# A helical minibinder against a ketosteroid isomerase-like protein

The target is a ketosteroid isomerase-like protein from Actinomycetes: MSHPPASHRPASHHPGASRPTTAASRPTTDEARRLHTNAVVDRGLELLLAHDMTAFALLWAPDGTMEFPFAAAGQPARLDGQAAVVDYLAGYTAMLDVRGIASQTRHQTADPSTVVVEFEVEGVAVATQKPYRLGYIAVISVGDDGIVTYRDYWSPQAAAEVLGQPA

The starting design is a minibinder of 85 residues: MSEKQREILEEFERDLKQFFKNSFKKFMENVFQFIRHAYEDGEFEPEYVAKRVGRAFDNFGMFSHMYLVLQLEDLERAMKEAEKQ

Structure prediction before any mutation:
Amino acid sequence: MSHPPASHRPASHHPGASRPTTAASRPTTDEARRLHTNAVVDRGLELLLAHDMTAFALLWAPDGTMEFPFAAAGQPARLDGQAAVVDYLAGYTAMLDVRGIASQTRHQTADPSTVVVEFEVEGVAVATQKPYRLGYIAVISVGDDGIVTYRDYWSPQAAAEVLGQPA
Amino acid sequence: MSEKQREILEEFERDLKQFFKNSFKKFMENVFQFIRHAYEDGEFEPEYVAKRVGRAFDNFGMFSHMYLVLQLEDLERAMKEAEKQ
Repeated sequence: MSHPPASHRPASHHPGASRPTTAASRPTTDEARRLHTNAVVDRGLELLLAHDMTAFALLWAPDGTMEFPFAAAGQPARLDGQAAVVDYLAGYTAMLDVRGIASQTRHQTADPSTVVVEFEVEGVAVATQKPYRLGYIAVISVGDDGIVTYRDYWSPQAAAEVLGQPA
Repeated sequence: MSEKQREILEEFERDLKQFFKNSFKKFMENVFQFIRHAYEDGEFEPEYVAKRVGRAFDNFGMFSHMYLVLQLEDLERAMKEAEKQ
């Protein structure tokens, strides 16, 4: 006789609303922005591990900035533009050769375009040819064209200690 | 100058020479990375690249000056200590 089996219709449709609330099965704009922000930071870490500080600096948007809130006298407090970041890091890494990241902790913020990264860089201090480690806190904001603002909270005292180490 | 002070000065001179040898080598590696990226990105023009390298030299000079000040301060302390002996 004929009882066809109960059919399942699991795949529902919801066309009516049609208003594609495209958000129903996709990340929200904030979620998409946060994924992008973190992808840029992830690439930055990969470039640091690849020992390519020039490529790292090229992650900045063309008019992005780098700031040093704890800069000592005689050092820049702010770099305006990707070109300035590239040129700065070419000089900096001649003093402290950056080889990679020993540790990282990343903190998401309420702004999906902004993340706070605590990390420890490792490398070779050029003056002594000995390994060094330096800790940093960076507040990084990312736009469509790359890093818009990078605030680098580094310790001048820690850096001077590394640079002034006896051989 | 005492013999101890002469030894301190000679070590300072060796250390400073070694630093600039190593740091300039590393700086030139950074310059070559920039030049390579400029070619790869289609932005290589000799006058532009030379101007950018000039700016990188300014930053190298700034960091080298920081290092020199630290080393001169260490030299002063060591020479004063040796003078007490």

The site centres on a helical stretch of the target, from A83 to M95. Small residues there (A90, G91 and A94) leave the backbone accessible, Y88, Y92 and M95 offer larger hydrophobic surfaces, and D87 carries a negative charge. The target's loop at V126 and A127 extends the site beyond M95, with further contacts around T54, P76 and A160.

The binder covers this surface with two helices. Its first helix contributes F19, N22, K26, F27, N30 and H37, and its second contributes residues from R52 to L70. All structures and binding effects described here are computed predictions, and none has been measured. Each candidate is made from the best design so far, called the reference, and is compared with it.

## The central helix and the neighbouring loop

Under F63V, predicted affinity for the target goes down. In the starting design, F63 reaches from the binder's second helix to the target's Y88, G91, Y92 and M95. With valine, the complex cannot be modelled reliably, so there are no new contacts to examine. Valine is shorter, and its branching next to the backbone suits helices poorly, but this candidate cannot distinguish a cost of size from a cost of shape. The starting design remains the reference.

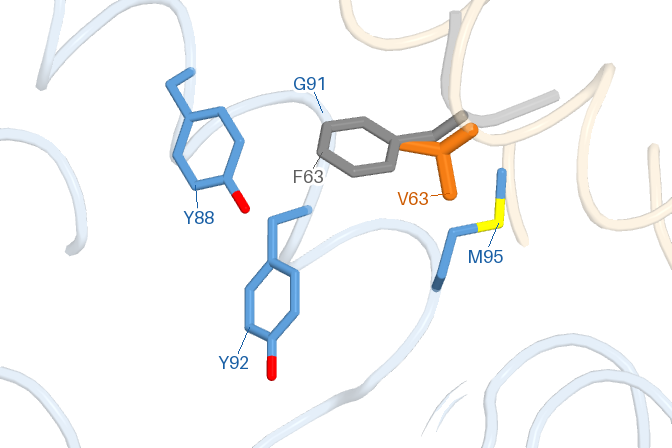
The binder's F63V replacement, with the old side chain in gray, the new one in orange and the target's Y88, G91, Y92 and M95 in blue. These views use one predicted model apiece and draw its polar contacts as dashes; the discussion ignores those that don't recur across predictions.

With N22L, the modelled interaction is essentially undisturbed. N22, on the first helix, rests against the target's V126, whereas leucine only grazes V126, A127 and Q129. Elsewhere, the binder's Q33 gains contact with the target's D52 and a hydrogen bond to the backbone of M53, and the binder's M62 meets the target's Y88. These shifts bring no net advantage, and N22 stays.

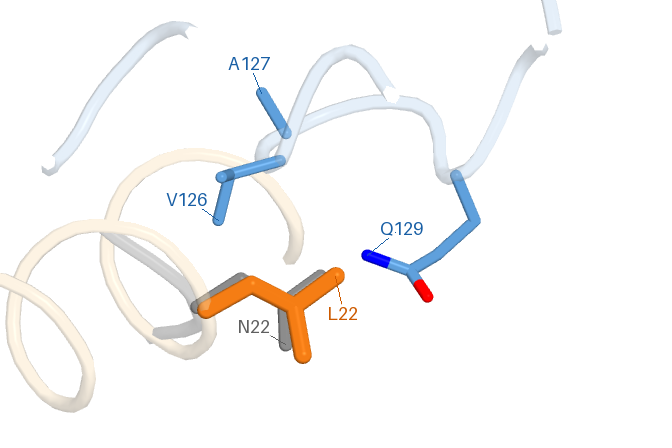
N22L beside the target's V126, A127 and Q129.

## Around the target's D87

The outcome of R55N is a predicted gain in binding to the target. Arginine at this position on the second helix lies against the target's D87 without forming a salt bridge, a role taken by the binder's R52. Asparagine keeps the contact and adds a hydrogen bond to D87, which suggests that a short, well-placed donor serves better here than a second positive charge. The binder's Q33 also engages the target's D52 and M53, though it does so under N22L without benefit. R55N enters the reference.

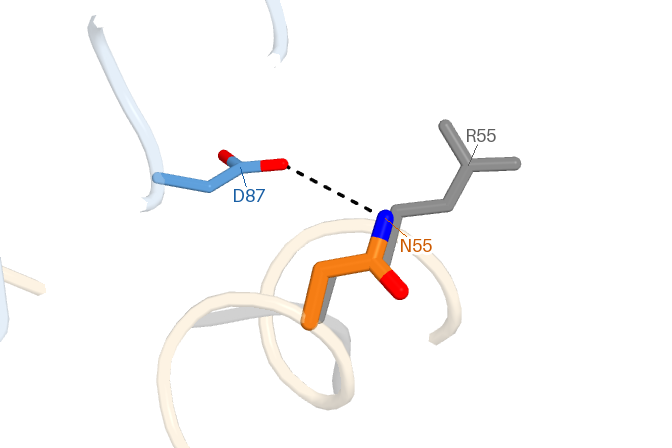
R55N beside the target's D87.

The R52Y variant, modelled in complex with the target, is seemingly a far weaker binder. In the reference, R52 lies against the target's A83 and D87, donating a hydrogen bond to the backbone of the first and forming a salt bridge with the second. The tyrosine variant yields no dependable bound arrangement. A neutral, rigid ring cannot reproduce the charge pairing, which is a likely reason for the loss. R52 is retained.

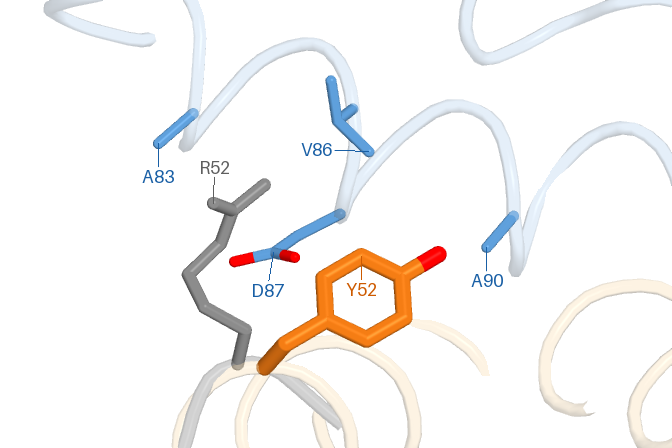
R52Y with the target's A83, V86, D87 and A90.

## The middle of the binder's first helix

Under S23W+K26I, predicted affinity falls sharply. The binder's S23 is only just within reach of the target's A94, M95, V126 and A127, while its K26 leans on the target's A94. Neither new side chain can be placed with confidence. Tryptophan may be too large for the space, or isoleucine may be a poor substitute for the flexible, charged lysine, but the pair does not separate these possibilities. Neither replacement is kept.

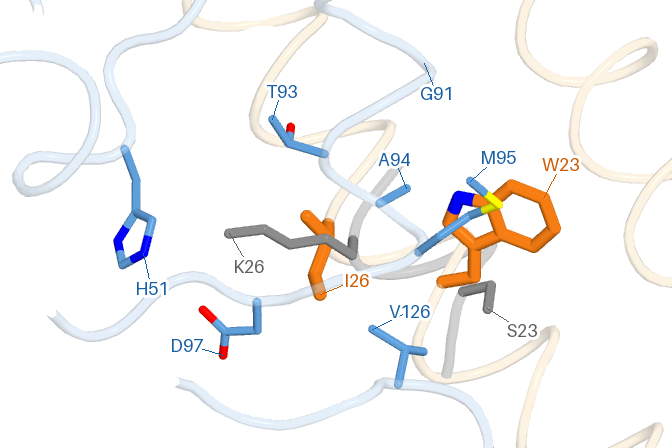
S23W+K26I with target residues including T93, A94, M95, D97 and V126.

Due to N30V+N55R, the computed interaction is severely undermined. In the reference, the binder's N30 sits against the target's A90 and forms hydrogen bonds to that residue's backbone and to T93, while the binder's N55 bonds to the target's D87. The candidate gives no trustworthy model of the complex. Restoring arginine undoes an earlier gain, and a valine side chain cannot form hydrogen bonds, so both replacements plausibly contribute. Both asparagines stay.

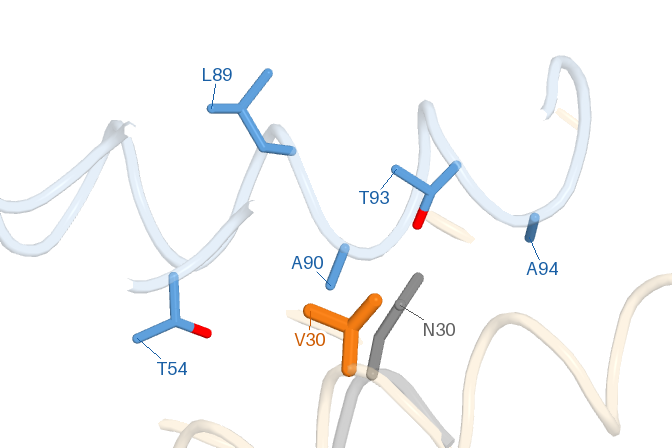
N30V with the target's T54, L89, A90, T93 and A94.

The outcome of S23I is a large gain in predicted binding. Where serine hardly reaches the target, isoleucine settles against its M95, V126 and A127. The likely explanation is that an aliphatic side chain fills a hydrophobic space between the target's central helix and its loop. Nearby contacts adjust too: the binder's F19 leaves the target's M95 for T128 and A167, and the binder's N22 gains contact with A127 while losing a hydrogen bond to the backbone of V126. Farther away, the binder's L70 parts from the target's G164. S23I joins R55N in the reference.

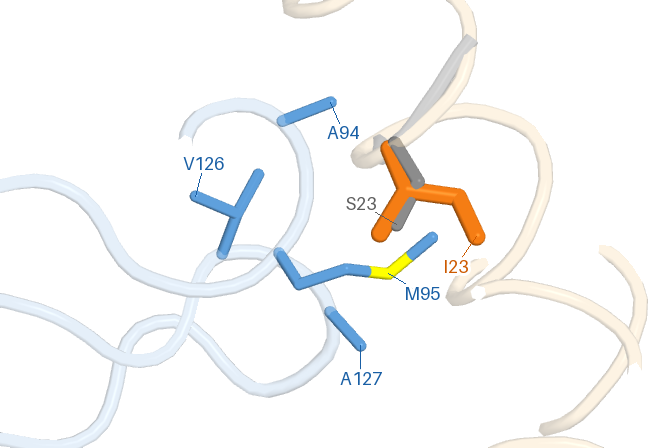
S23I with the target's A94, M95, V126 and A127.

## The flanks of the interface

The F34M variant, modelled with the target, seems no different as a binder. Phenylalanine and methionine at this first-helix position both touch the target's V86, so the contact apparently does not require a ring. The binder's Q33 loses its hold on the target's D52 and M53, and its H37 leaves the target's A55, at no evident net cost. The reference keeps F34.

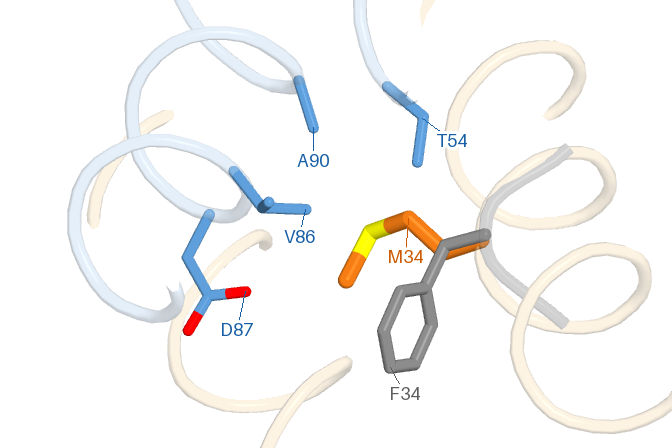
F34M with the target's T54, V86, D87 and A90.

Under Y67F, predicted affinity holds steady. Y67, on the second helix, lies against the target's A127 and L163. Phenylalanine preserves those contacts and also reaches the target's M95. The ring seems sufficient for this nonpolar patch, with the hydroxyl making little difference. The replacement is not carried forward.

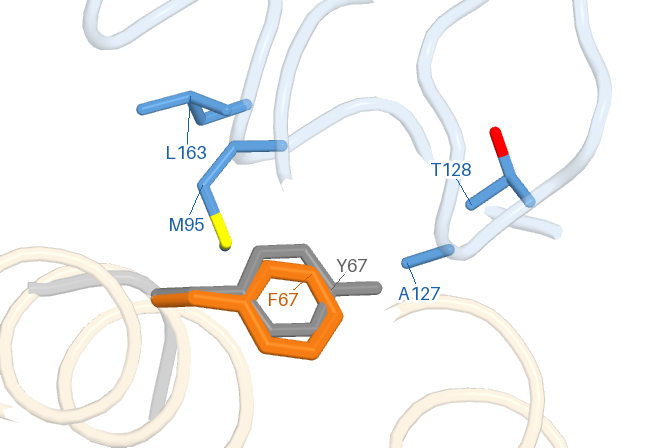
Y67F with the target's M95, A127, T128 and L163.

## From the A127 loop across the central helix

Due to N22Y, the modelled interaction is greatly weakened. In the current reference, N22 contacts the target's V126 and A127 and forms a hydrogen bond to the backbone of A127. Tyrosine keeps only the V126 contact. The binder's I23 also loses A127, and its F19 shifts from the target's T128 and A167 back to M95. New contacts from the binder's F34 and H37 to the target's T54 and L58 do not compensate. Since leucine is tolerated at position 22 in the starting design, the ring's bulk may be disturbing the fit along the loop, beyond any cost of losing the amide. N22 stays.

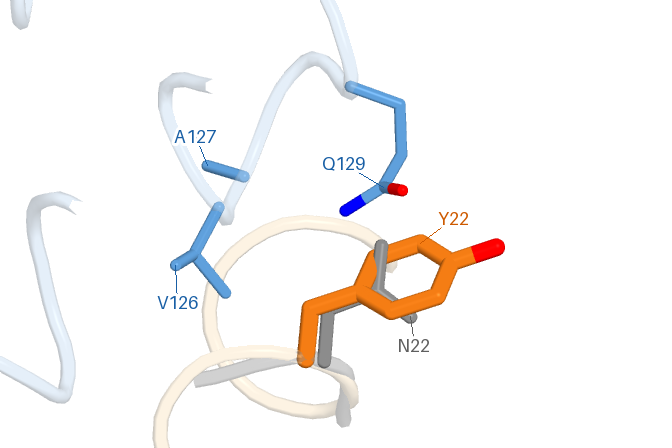
N22Y beside the target's V126, A127 and Q129.

The outcome of F19A+A56M is a gain in computed binding. On the first helix, alanine at position 19 keeps contact with the target's A127 but gives up T128 and A167. On the second, methionine at position 56 lies across the target's D87 and A90, which alanine scarcely reaches. The binder's L70 regains the target's G164 and its Q71 bonds to the backbone of the target's L163, while its F34 and H37 lose the target's V86 and A55. Better filling at position 56 is a plausible cause, but neither replacement is tested alone, so the gain belongs to the pair. Both enter the reference.

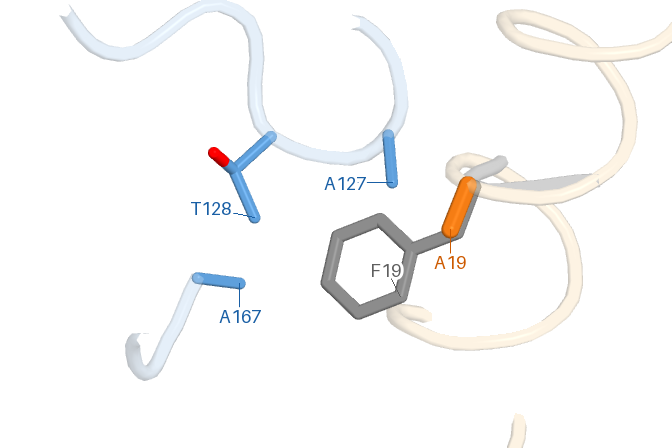
F19A with the target's A127, T128 and A167.

The F63A variant, modelled in the complex, appears to bind about as well as the reference. Alanine still touches the target's Y92 and M95 but loses Y88 and G91. The binder's F27 shifts from the target's A94 to G91, and new hydrogen bonds link the binder's N22 and the backbone of its F34 to the target's V126 and T54, respectively. The ring is thus dispensable in this setting, and lost bulk alone does not account for the F63V result. Alanine may suit the helix better than valine, or the intervening replacements may make the interface more forgiving. The reference keeps F63.

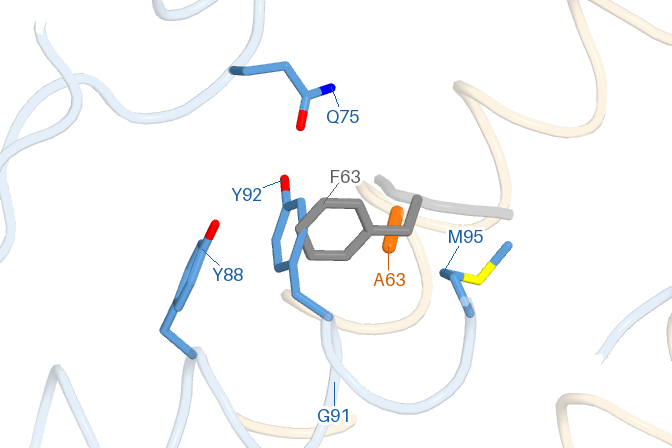
F63A with the target's Q75, Y88, G91, Y92 and M95.

Under I23L, expected affinity stays about level. Leucine meets the target's M95, V126 and A127 just as isoleucine does. This space seems to call for a medium-sized hydrophobic side chain, with little regard to where it branches. I23 remains in the reference.

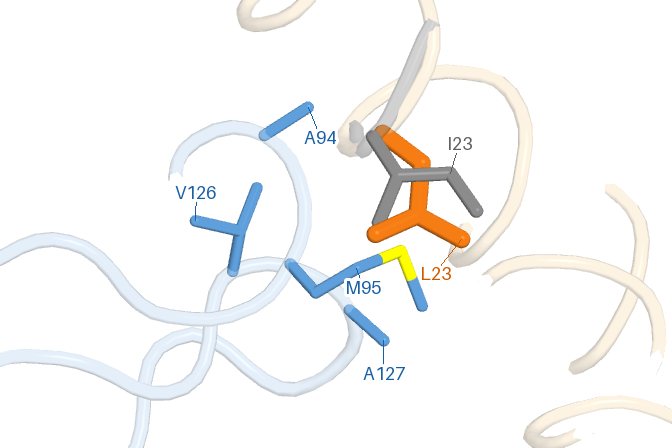
I23L with the target's A94, M95, V126 and A127.

Due to F27N+N55I, the predicted interaction is undermined. The binder's F27 covers the target's A90 and A94, whereas asparagine reaches only A94. Isoleucine at position 55 still touches the target's D87 but loses the hydrogen bond. The binder's N59 also loses contact with D87, while its M62 gains the target's Y88. Either mismatch could be responsible, since a polar group now faces a methyl group and a hydrocarbon faces a carboxylate. Neither replacement is kept.

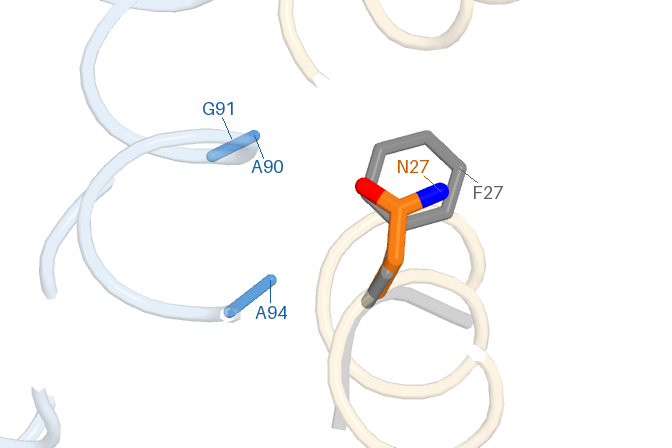
F27N with the target's A90, G91 and A94.

The outcome of N59S is no real change in predicted binding. N59, on the second helix, touches the target's D87 and Y88 and forms a hydrogen bond to the backbone of D87. Serine touches Y88 and bonds to that residue's backbone instead, so one small polar side chain appears able to stand in for another. The binder's L70 and Q71 lose their respective links to the target's G164 and L163 without a clear penalty. The reference is unchanged.

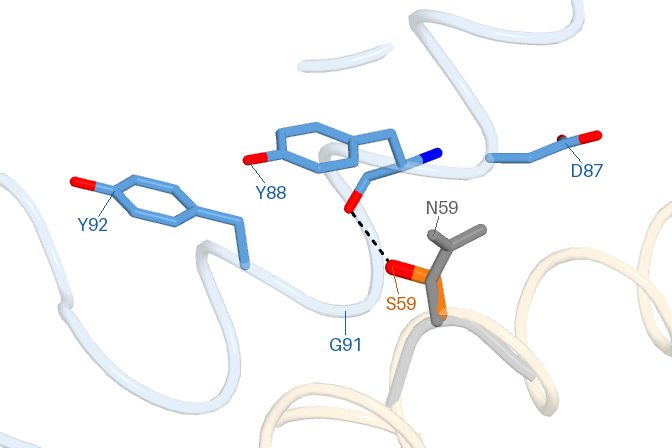
N59S with the target's D87, Y88, G91 and Y92.

## The interface as a whole

The best design of the series carries F19A+S23I+R55N+A56M. It is predicted to bind far better than the starting design, and its interface is modelled with confidence.

Its sequence is: MSEKQREILEEFERDLKQAFKNIFKKFMENVFQFIRHAYEDGEFEPEYVAKRVGNMFDNFGMFSHMYLVLQLEDLERAMKEAEKQ

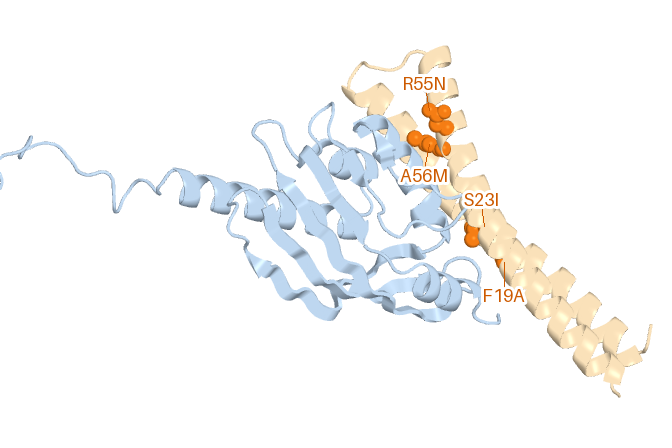
The whole final complex, with the target in pale blue, the binder in pale orange and the side chains that differ from the start as orange spheres.

The predictions favor a binder that combines hydrophobic filling beside the target's M95, V126 and A127 with polar recognition of its D87. For the first, binder position 23 is best served by isoleucine or leucine. For the second, the favored arrangement is a salt-bridging arginine at 52 and a hydrogen-bonding asparagine at 55. Paired replacements give less direct support for phenylalanine at 27, asparagine at 30 and methionine at 56, all facing the target's A90, with the methionine accompanied by alanine at 19.

The models leave some freedom elsewhere in the binder, accepting methionine at 34, serine at 59, phenylalanine at 67 and, in the best design, alanine at 63. They disfavor tyrosine at 22 or 52, valine at 63 in the starting design, and the pairs S23W+K26I, N30V+N55R and F27N+N55I. Overall, they favor filling the space beside the target's loop without crowding it, while keeping polar partners for the target's D87, T93 and the backbone of A90.